Researcher: The target is a DUF2132 domain-containing protein, or possibly one domain of it. Where does our helical minibinder sit?

Target: MHHDPLHGVKLAEILTLLEKTLGWKTMGETLNINCFINHPRLKSSLTFLRKTPWARTKVEILYLKTFHAHHPATKKLVRNLIEQKKNNTPQKAPEADTFNWPNLKNK

Starting binder: QSKKISKKQLKEFFSALRTLRFFYNLTDNPKIKREIREGMRYARKMVKKVNAKELEELIKAIRRFINFMFWKIILQ

Predicted structure:
Amino acid sequence: MHHDPLHGVKLAEILTLLEKTLGWKTMGETLNINCFINHPRLKSSLTFLRKTPWARTKVEILYLKTFHAHHPATKKLVRNLIEQKKNNTPQKAPEADTFNWPNLKNK
Amino acid sequence: QSKKISKKQLKEFFSALRTLRFFYNLTDNPKIKREIREGMRYARKMVKKVNAKELEELIKAIRRFINFMFWKIILQ
């Protein structure tokens, strides 16, 4: 029986592996989480994530995509986390299919 | 009248591009790869044409693009 890749994994372990692999700045830019960009520390980041379900969900998704992309349970786990995120977060998936770059050379 | 682009702003710009390259390697979907590459190409062209104020807006736009592409990758 294959255990899912989140079973028994502590949030501190997830943050430590992600930080070691990607660095705080890449994590913060990827997840749009300012505390990973501004003076990041493991302890304060854990405190923030424990209080902030939408951020924790993003971190768990990034962990699965980074380290367990090919695990047979990952696709379903990511889908379930996305559904949980819709219920818990003020941030939502983009509604548009295309990205619109701003006009940077305004007159 | 524009402020000069700072070394810090350039570091932030290239950090954002490095994050996009990470996403390029994270996905195997050719349409998503193409979209990321086109965004990086656009950003590299624009950094040569912008002043410091416009560079701040470019960096913000790249960060929104990173979030947009992250959602596309996870919804695959």
């Amino acid at each position: 029986m294959h255990h899912d890749p989140l079973h028994g994994v502590k949030l501190a372990e997830i943050l430590t592996l992600l930080e070691k692999t990607l660095g705080w700045k890449t994590m913060g830019e990827t997840l749009n989480i300012n505390c990973f960009i501004n003076h990041p520390r493991l302890k304060s980041s854990l405190t923030f994530l424990r209080k902030t379900p939408w951020a924790r969900t993003k971190v768990e998704i990034l962990y699965l995509k980074t380290f367990h992309a090919h695990h047979p349970a990952t696709k379903k786990l990511v889908r379930n986390l996305i559904e949980q995120k819709k219920n818990n977060t003020p941030q939502k998936a983009p509604e548009a299919d295309t990205f619109n770059w701003p006009n940077l050379k305004n007159k | 009248q524009s402020k000069k682009i700072s070394k810090k702003q350039l570091k932030e710009f290239f950090s954002a591009l490095r994050t996009l390259r990470f996403f390029y390697n994270l996905t195997d979907n050719p349409k998503i790869k193409r979209e990321i590459r086109e965004g990086m190409r656009y950003a590299r062209k624009m950094v040569k044409k912008v002043n410091a104020k416009e560079l701040e807006e470019l960096i913000k736009a790249i960060r929104r693009f990173i979030n947009f592409m992250f959602w596309k990758i996870i919804l695959q």

Modeller: Across several target helices and a loop bearing Phe99 and Trp101. All structures and binding outcomes here are computed, not measured.

Researcher: Binder Leu75, in helix 3, rests against target Ile82. Would dropping Leu75Met mean missing a better binder?

Modeller: No, predicted binding is about the same. Methionine keeps that contact, so either hydrophobic chain seems adequate. Leucine stays.

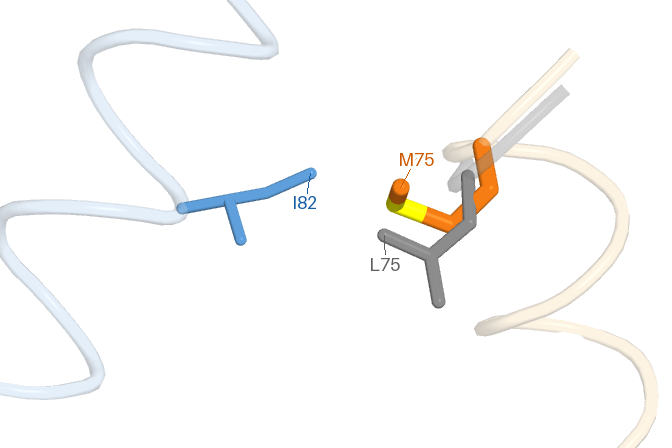
Leu75Met beside target Ile82, with the old side chain gray, the new one orange and target residues blue. The close-ups each come from a single predicted structure, whose polar contacts are dashed; only those that persist from model to model count as bonds in the text.

Researcher: Binder Phe22, in helix 1, meets target Leu22. Does Phe22Met improve binding?

Modeller: No, modelled binding holds level. Methionine also reaches Leu22, suggesting the ring is dispensable. The baseline stands.

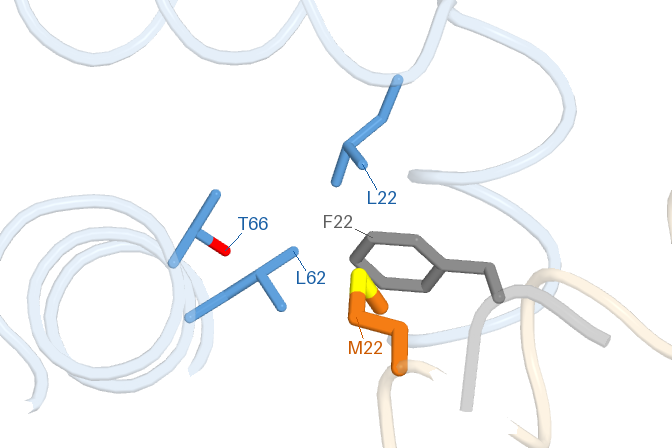
Phe22Met with target Leu22, Leu62 and Thr66.

Researcher: Binder Ala16, in helix 1, grazes target Glu29. Should Ala16Ile go into affinity maturation?

Modeller: Optional; predicted binding seems unaffected. Isoleucine finds no steady partner, though binder Thr19 gains contact with target Thr26. Alanine stays.

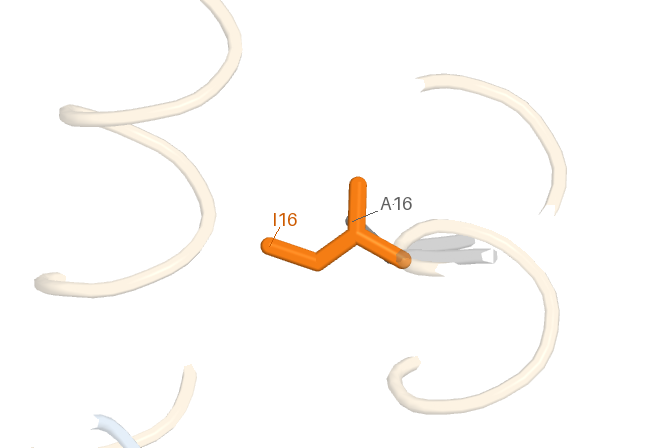
Ala16Ile, with the old binder laid onto the new pose and no target residue near enough to draw.

Researcher: Binder Ile74, in helix 3, lies against target Ile61 and Ile82. Would I lose anything by dropping Ile74Val?

Modeller: Yes, keep it; it is predicted to bind better and becomes the baseline. Valine retains both contacts with one carbon fewer, perhaps fitting this hydrophobic patch more easily.

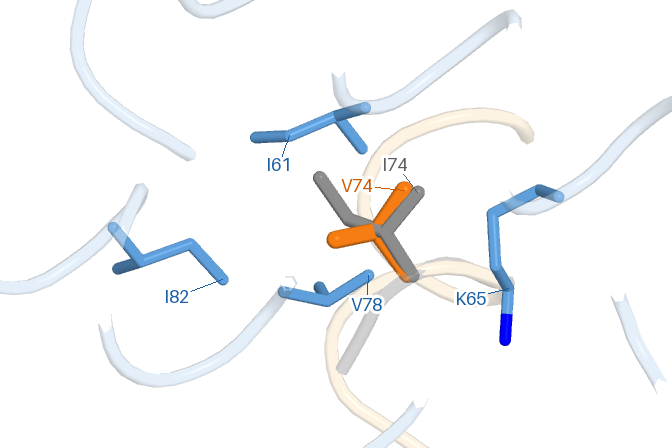
Ile74Val with target Ile61, Lys65, Val78 and Ile82.

Researcher: Binder Lys72 hydrogen-bonds to the backbone of target Asp97. Does Lys72Tyr bind better?

Modeller: No, computed binding is similar, so lysine stays. Tyrosine loses the bond and has no steady contact. Binder Ile73 now meets target Lys65, which may compensate.

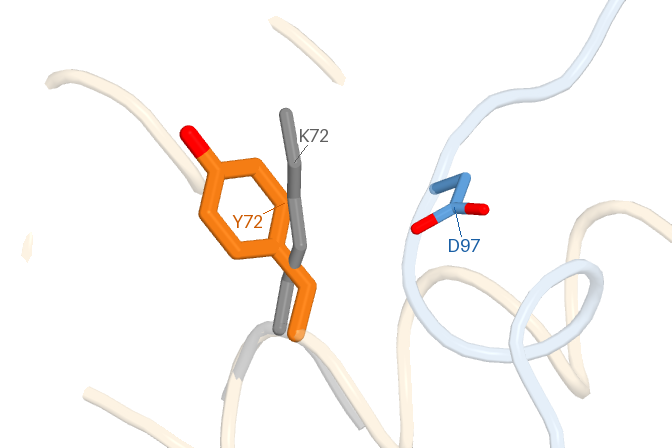
Lys72Tyr with target Asp97.

Researcher: Binder Phe68 touches target Pro94, Thr98 and Phe99, while binder Ile73 brushes target Lys65. Should Phe68Asn/Ile73Ala advance?

Modeller: Optional; predicted binding hardly moves, and the baseline stands. Asn68 keeps Phe99 and hydrogen-bonds to target Glu95's backbone. Ala73 makes no steady contact, and binder Lys72 loses its backbone bond. Gains and losses may cancel.

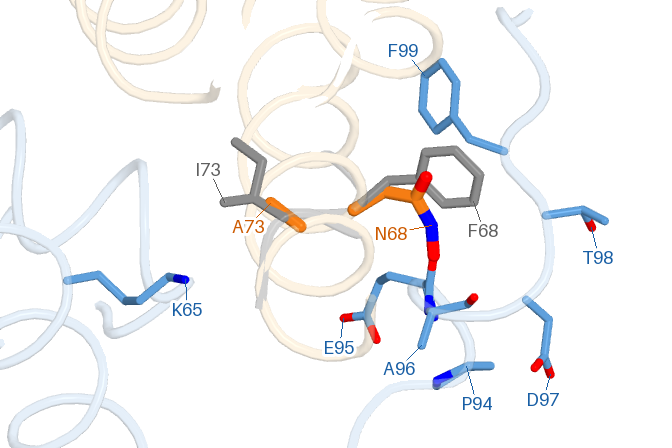
Phe68Asn/Ile73Ala with target Lys65 and the stretch from Pro94 to Phe99.

Researcher: Binder Leu58, in helix 3, leans on target Leu104. Would skipping Leu58Met cost us a better binder?

Modeller: No, it is expected to bind about equally. Methionine appears to supply equivalent hydrophobic contact with Leu104. Leucine stays.

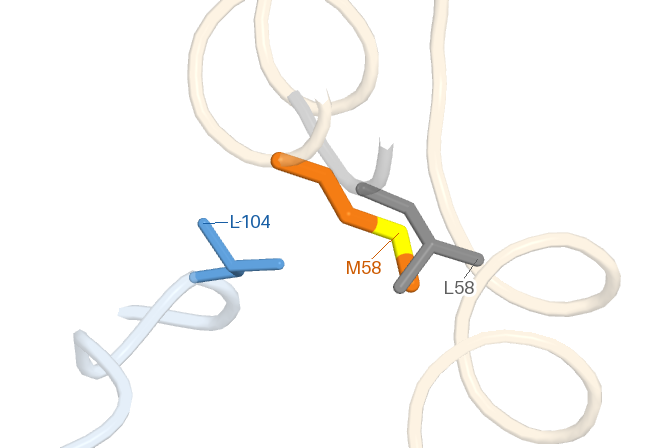
Leu58Met with target Leu104.

Researcher: Binder Val74 contacts target Ile61 and Ile82. Does Val74Leu improve binding?

Modeller: No, it is predicted to bind worse, so valine stays. Leucine keeps Ile82 but trades Ile61 for target Lys85, and binder Trp71 loses target Lys58. Since valine also beats isoleucine, this spot probably prefers a compact side chain.

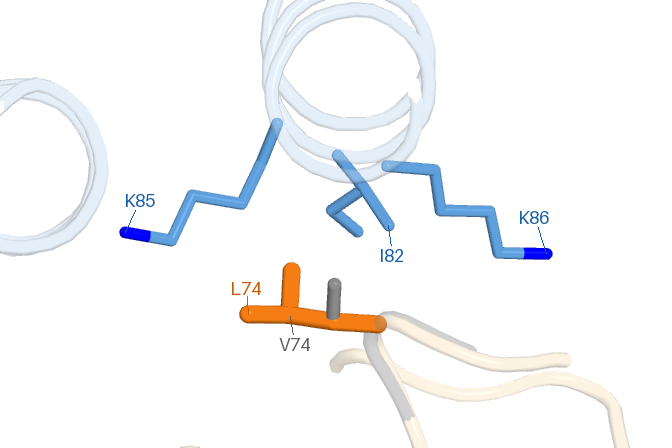
Val74Leu with target Ile82, Lys85 and Lys86, the old binder laid onto the new pose.

Researcher: Binder Met46, in helix 2, sits against target Leu104. Should Met46Gln go into maturation?

Modeller: Yes; it seems to boost predicted binding and joins the baseline. Glutamine still touches Leu104. Binder Glu54 gains a hydrogen bond to target Asn106's backbone, and binder Trp71 meets target Lys85. A polar chain of similar length may help the loop settle, though that is inference.

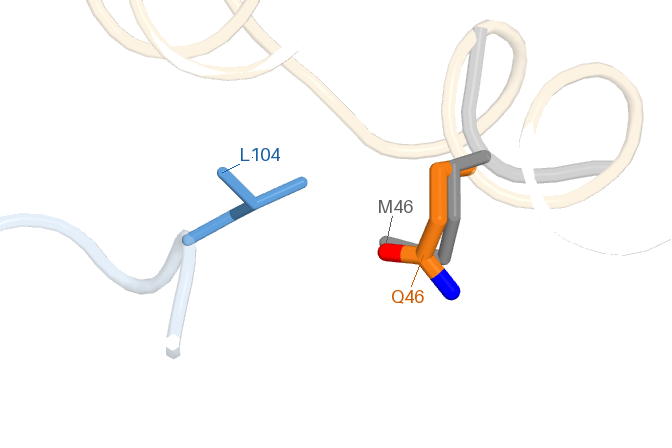
Met46Gln with target Leu104.

Researcher: In helix 3, binder Glu57 skims target Leu104, and binder Phe70 nestles among target Thr30, Leu31, Ile61 and Leu62. Would dropping Glu57Tyr/Phe70His mean missing anything?

Modeller: No, drop it; predicted binding falls sharply. The binder cannot be placed reliably, so there are no new contacts to read. Polar histidine may suit that largely hydrophobic pocket poorly, but neither edit is tested alone.

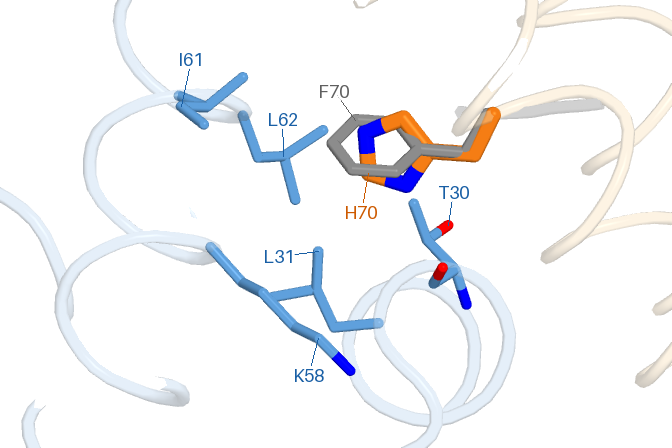
Phe70His laid onto the earlier design's pose, with target Thr30, Leu31, Lys58, Ile61 and Leu62.

Researcher: Binder Gly39, in helix 2, scarcely reaches target Trp101, while binder Ile62, in helix 3, presses against it. Does Gly39Tyr/Ile62Phe bind better?

Modeller: No, modelled binding is far worse, and the baseline stands. Both new rings touch Trp101, and Tyr39 also contacts target Phe99 and hydrogen-bonds to its backbone. Elsewhere, binder Glu12 loses its salt bridge to target Lys25, and binder Glu54 its backbone bond. The added bulk may distort the fit, but contacts alone don't explain so large a fall.

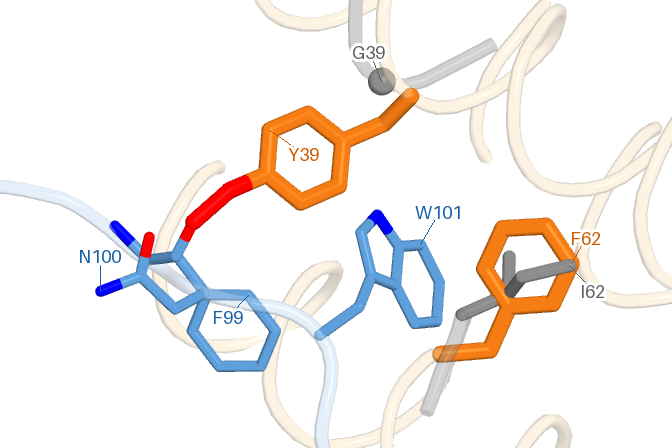
Gly39Tyr/Ile62Phe with target Phe99, Asn100 and Trp101.

Researcher: Binder Ile73 only brushes target Lys65. Should Ile73Val advance?

Modeller: No; it seems to undermine predicted binding. Valine brushes Lys65 too, while binder Glu12 loses target Lys25, and binder Glu54 loses target Leu104 and Asn106. Nothing local explains those distant losses.

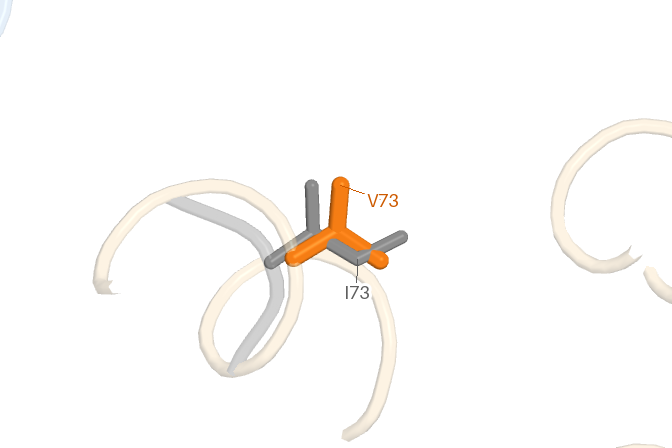
Ile73Val, with no target residue near enough to draw.

Researcher: Binder Ala16 still grazes target Glu29. Would omitting Ala16Leu mean missing a better binder?

Modeller: Yes, keep it; computed binding improves, making it the baseline. Leucine lies against Glu29, which also gains a hydrogen bond from binder Ser15 and packing from binder Thr19. Binder Phe22 reaches target Thr26, though some polar contacts elsewhere disappear. Leucine branches farther from the backbone than isoleucine, which may let it reach glutamate's nonpolar carbons.

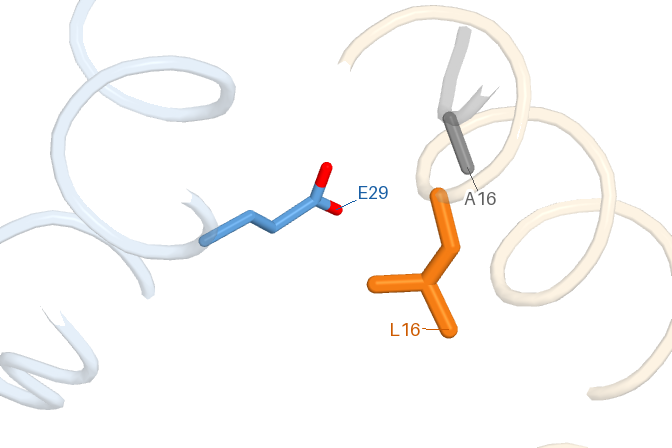
Ala16Leu with target Glu29.

Researcher: Binder Tyr42, in helix 2, rests on target Trp101. Binder Ile73 skims target Lys65, and binder Leu75 now just grazes target Ile82 and Ala93. Does Tyr42Trp/Ile73Val/Leu75Met improve binding?

Modeller: Yes, predicted binding goes up, and all three enter the baseline. Trp42 spans target Trp101 and Leu104, Val73 still skims Lys65, and Met75 meets target Ile61, Ile82 and Lys85. The larger ring is a plausible contributor, since Leu75Met alone is neutral and Ile73Val alone unfavorable. But those trials use earlier baselines, and none isolates Tyr42Trp.

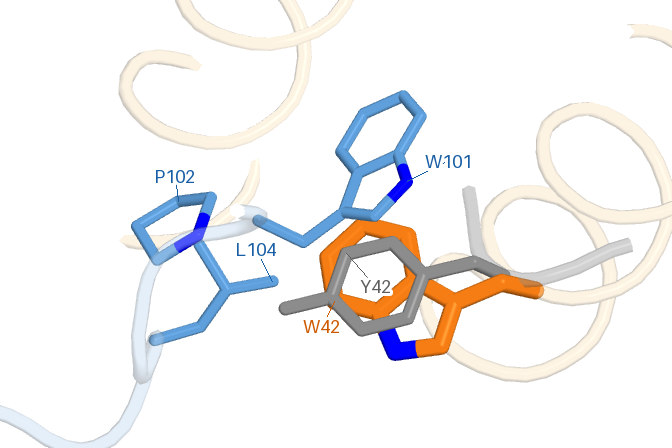
Tyr42Trp with target Trp101, Pro102 and Leu104.

Researcher: In helix 1, binder Glu12 now lacks a steady partner, and binder Phe23 contacts target Thr30. Should Glu12Asp/Phe23Leu go into maturation?

Modeller: Yes; the pair seems to boost modelled binding and joins the baseline. Asp12 forms a salt bridge with target Lys25. Leu23 hardly reaches Thr30, but binder Thr19 and Ile66 now settle against it. Charge pairing, reduced bulk or both could be responsible.

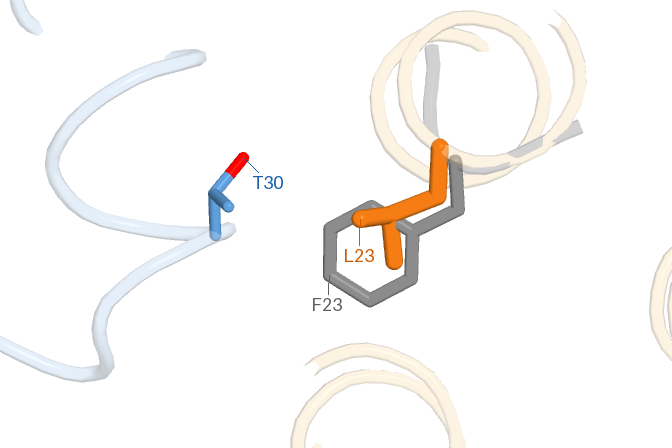
Phe23Leu with target Thr30.

Researcher: Binder Ile66, in helix 3, now touches target Thr30. Would dropping Ile66Thr cost us anything?

Modeller: No, predicted binding is about the same, so isoleucine stays. Threonine only grazes target Glu29 and Thr30, suggesting that close packing here adds little.

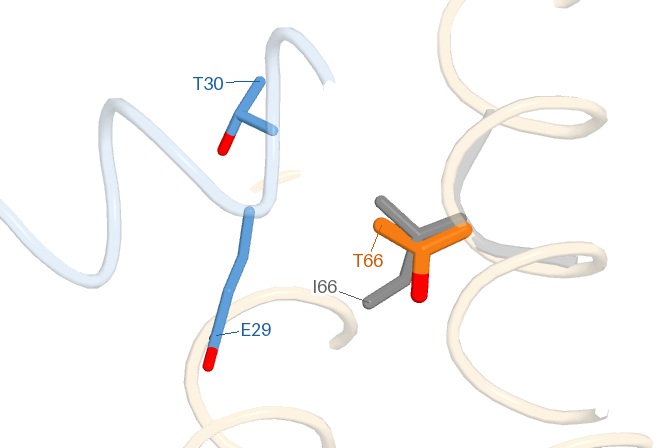
Ile66Thr with target Glu29 and Thr30.

Researcher: Which design comes out best overall?

Modeller: The one carrying Glu12Asp/Ala16Leu/Phe23Leu/Tyr42Trp/Met46Gln/Ile73Val/Ile74Val/Leu75Met. It is predicted to bind far better than the start, with a confidently modelled interface.

Final binder: QSKKISKKQLKDFFSLLRTLRFLYNLTDNPKIKREIREGMRWARKQVKKVNAKELEELIKAIRRFINFMFWKVVMQ

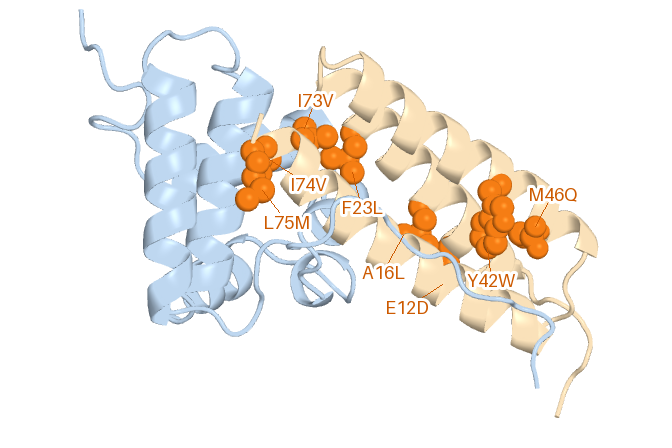
The whole final complex, with the target pale blue, the binder pale orange and side chains that differ from the start as orange spheres.

Researcher: What does this target want from a binder?

Modeller: On helix 1, the predictions favor an acidic Asp12 facing target Lys25, and the hydroxyls of binder Ser15 and Thr19 bonding to target Glu29, with binder Leu16 alongside. Position 22 accepts either hydrophobic chain tried.

At the target's loop, they favor aromatic and aliphatic packing: binder Trp42, Ile62 and Phe65 around target Trp101, and binder Phe65 and Phe68 against target Phe99. Target Leu104 takes binder Leu58 and the polar Gln46.

Against the target's helices, they favor the binder's aromatic Phe70 and Trp71 and a compact Val74. They argue against leucine at 74, Ile73Val alone, and especially paired rings at 39 and 62 or the combination Glu57Tyr/Phe70His.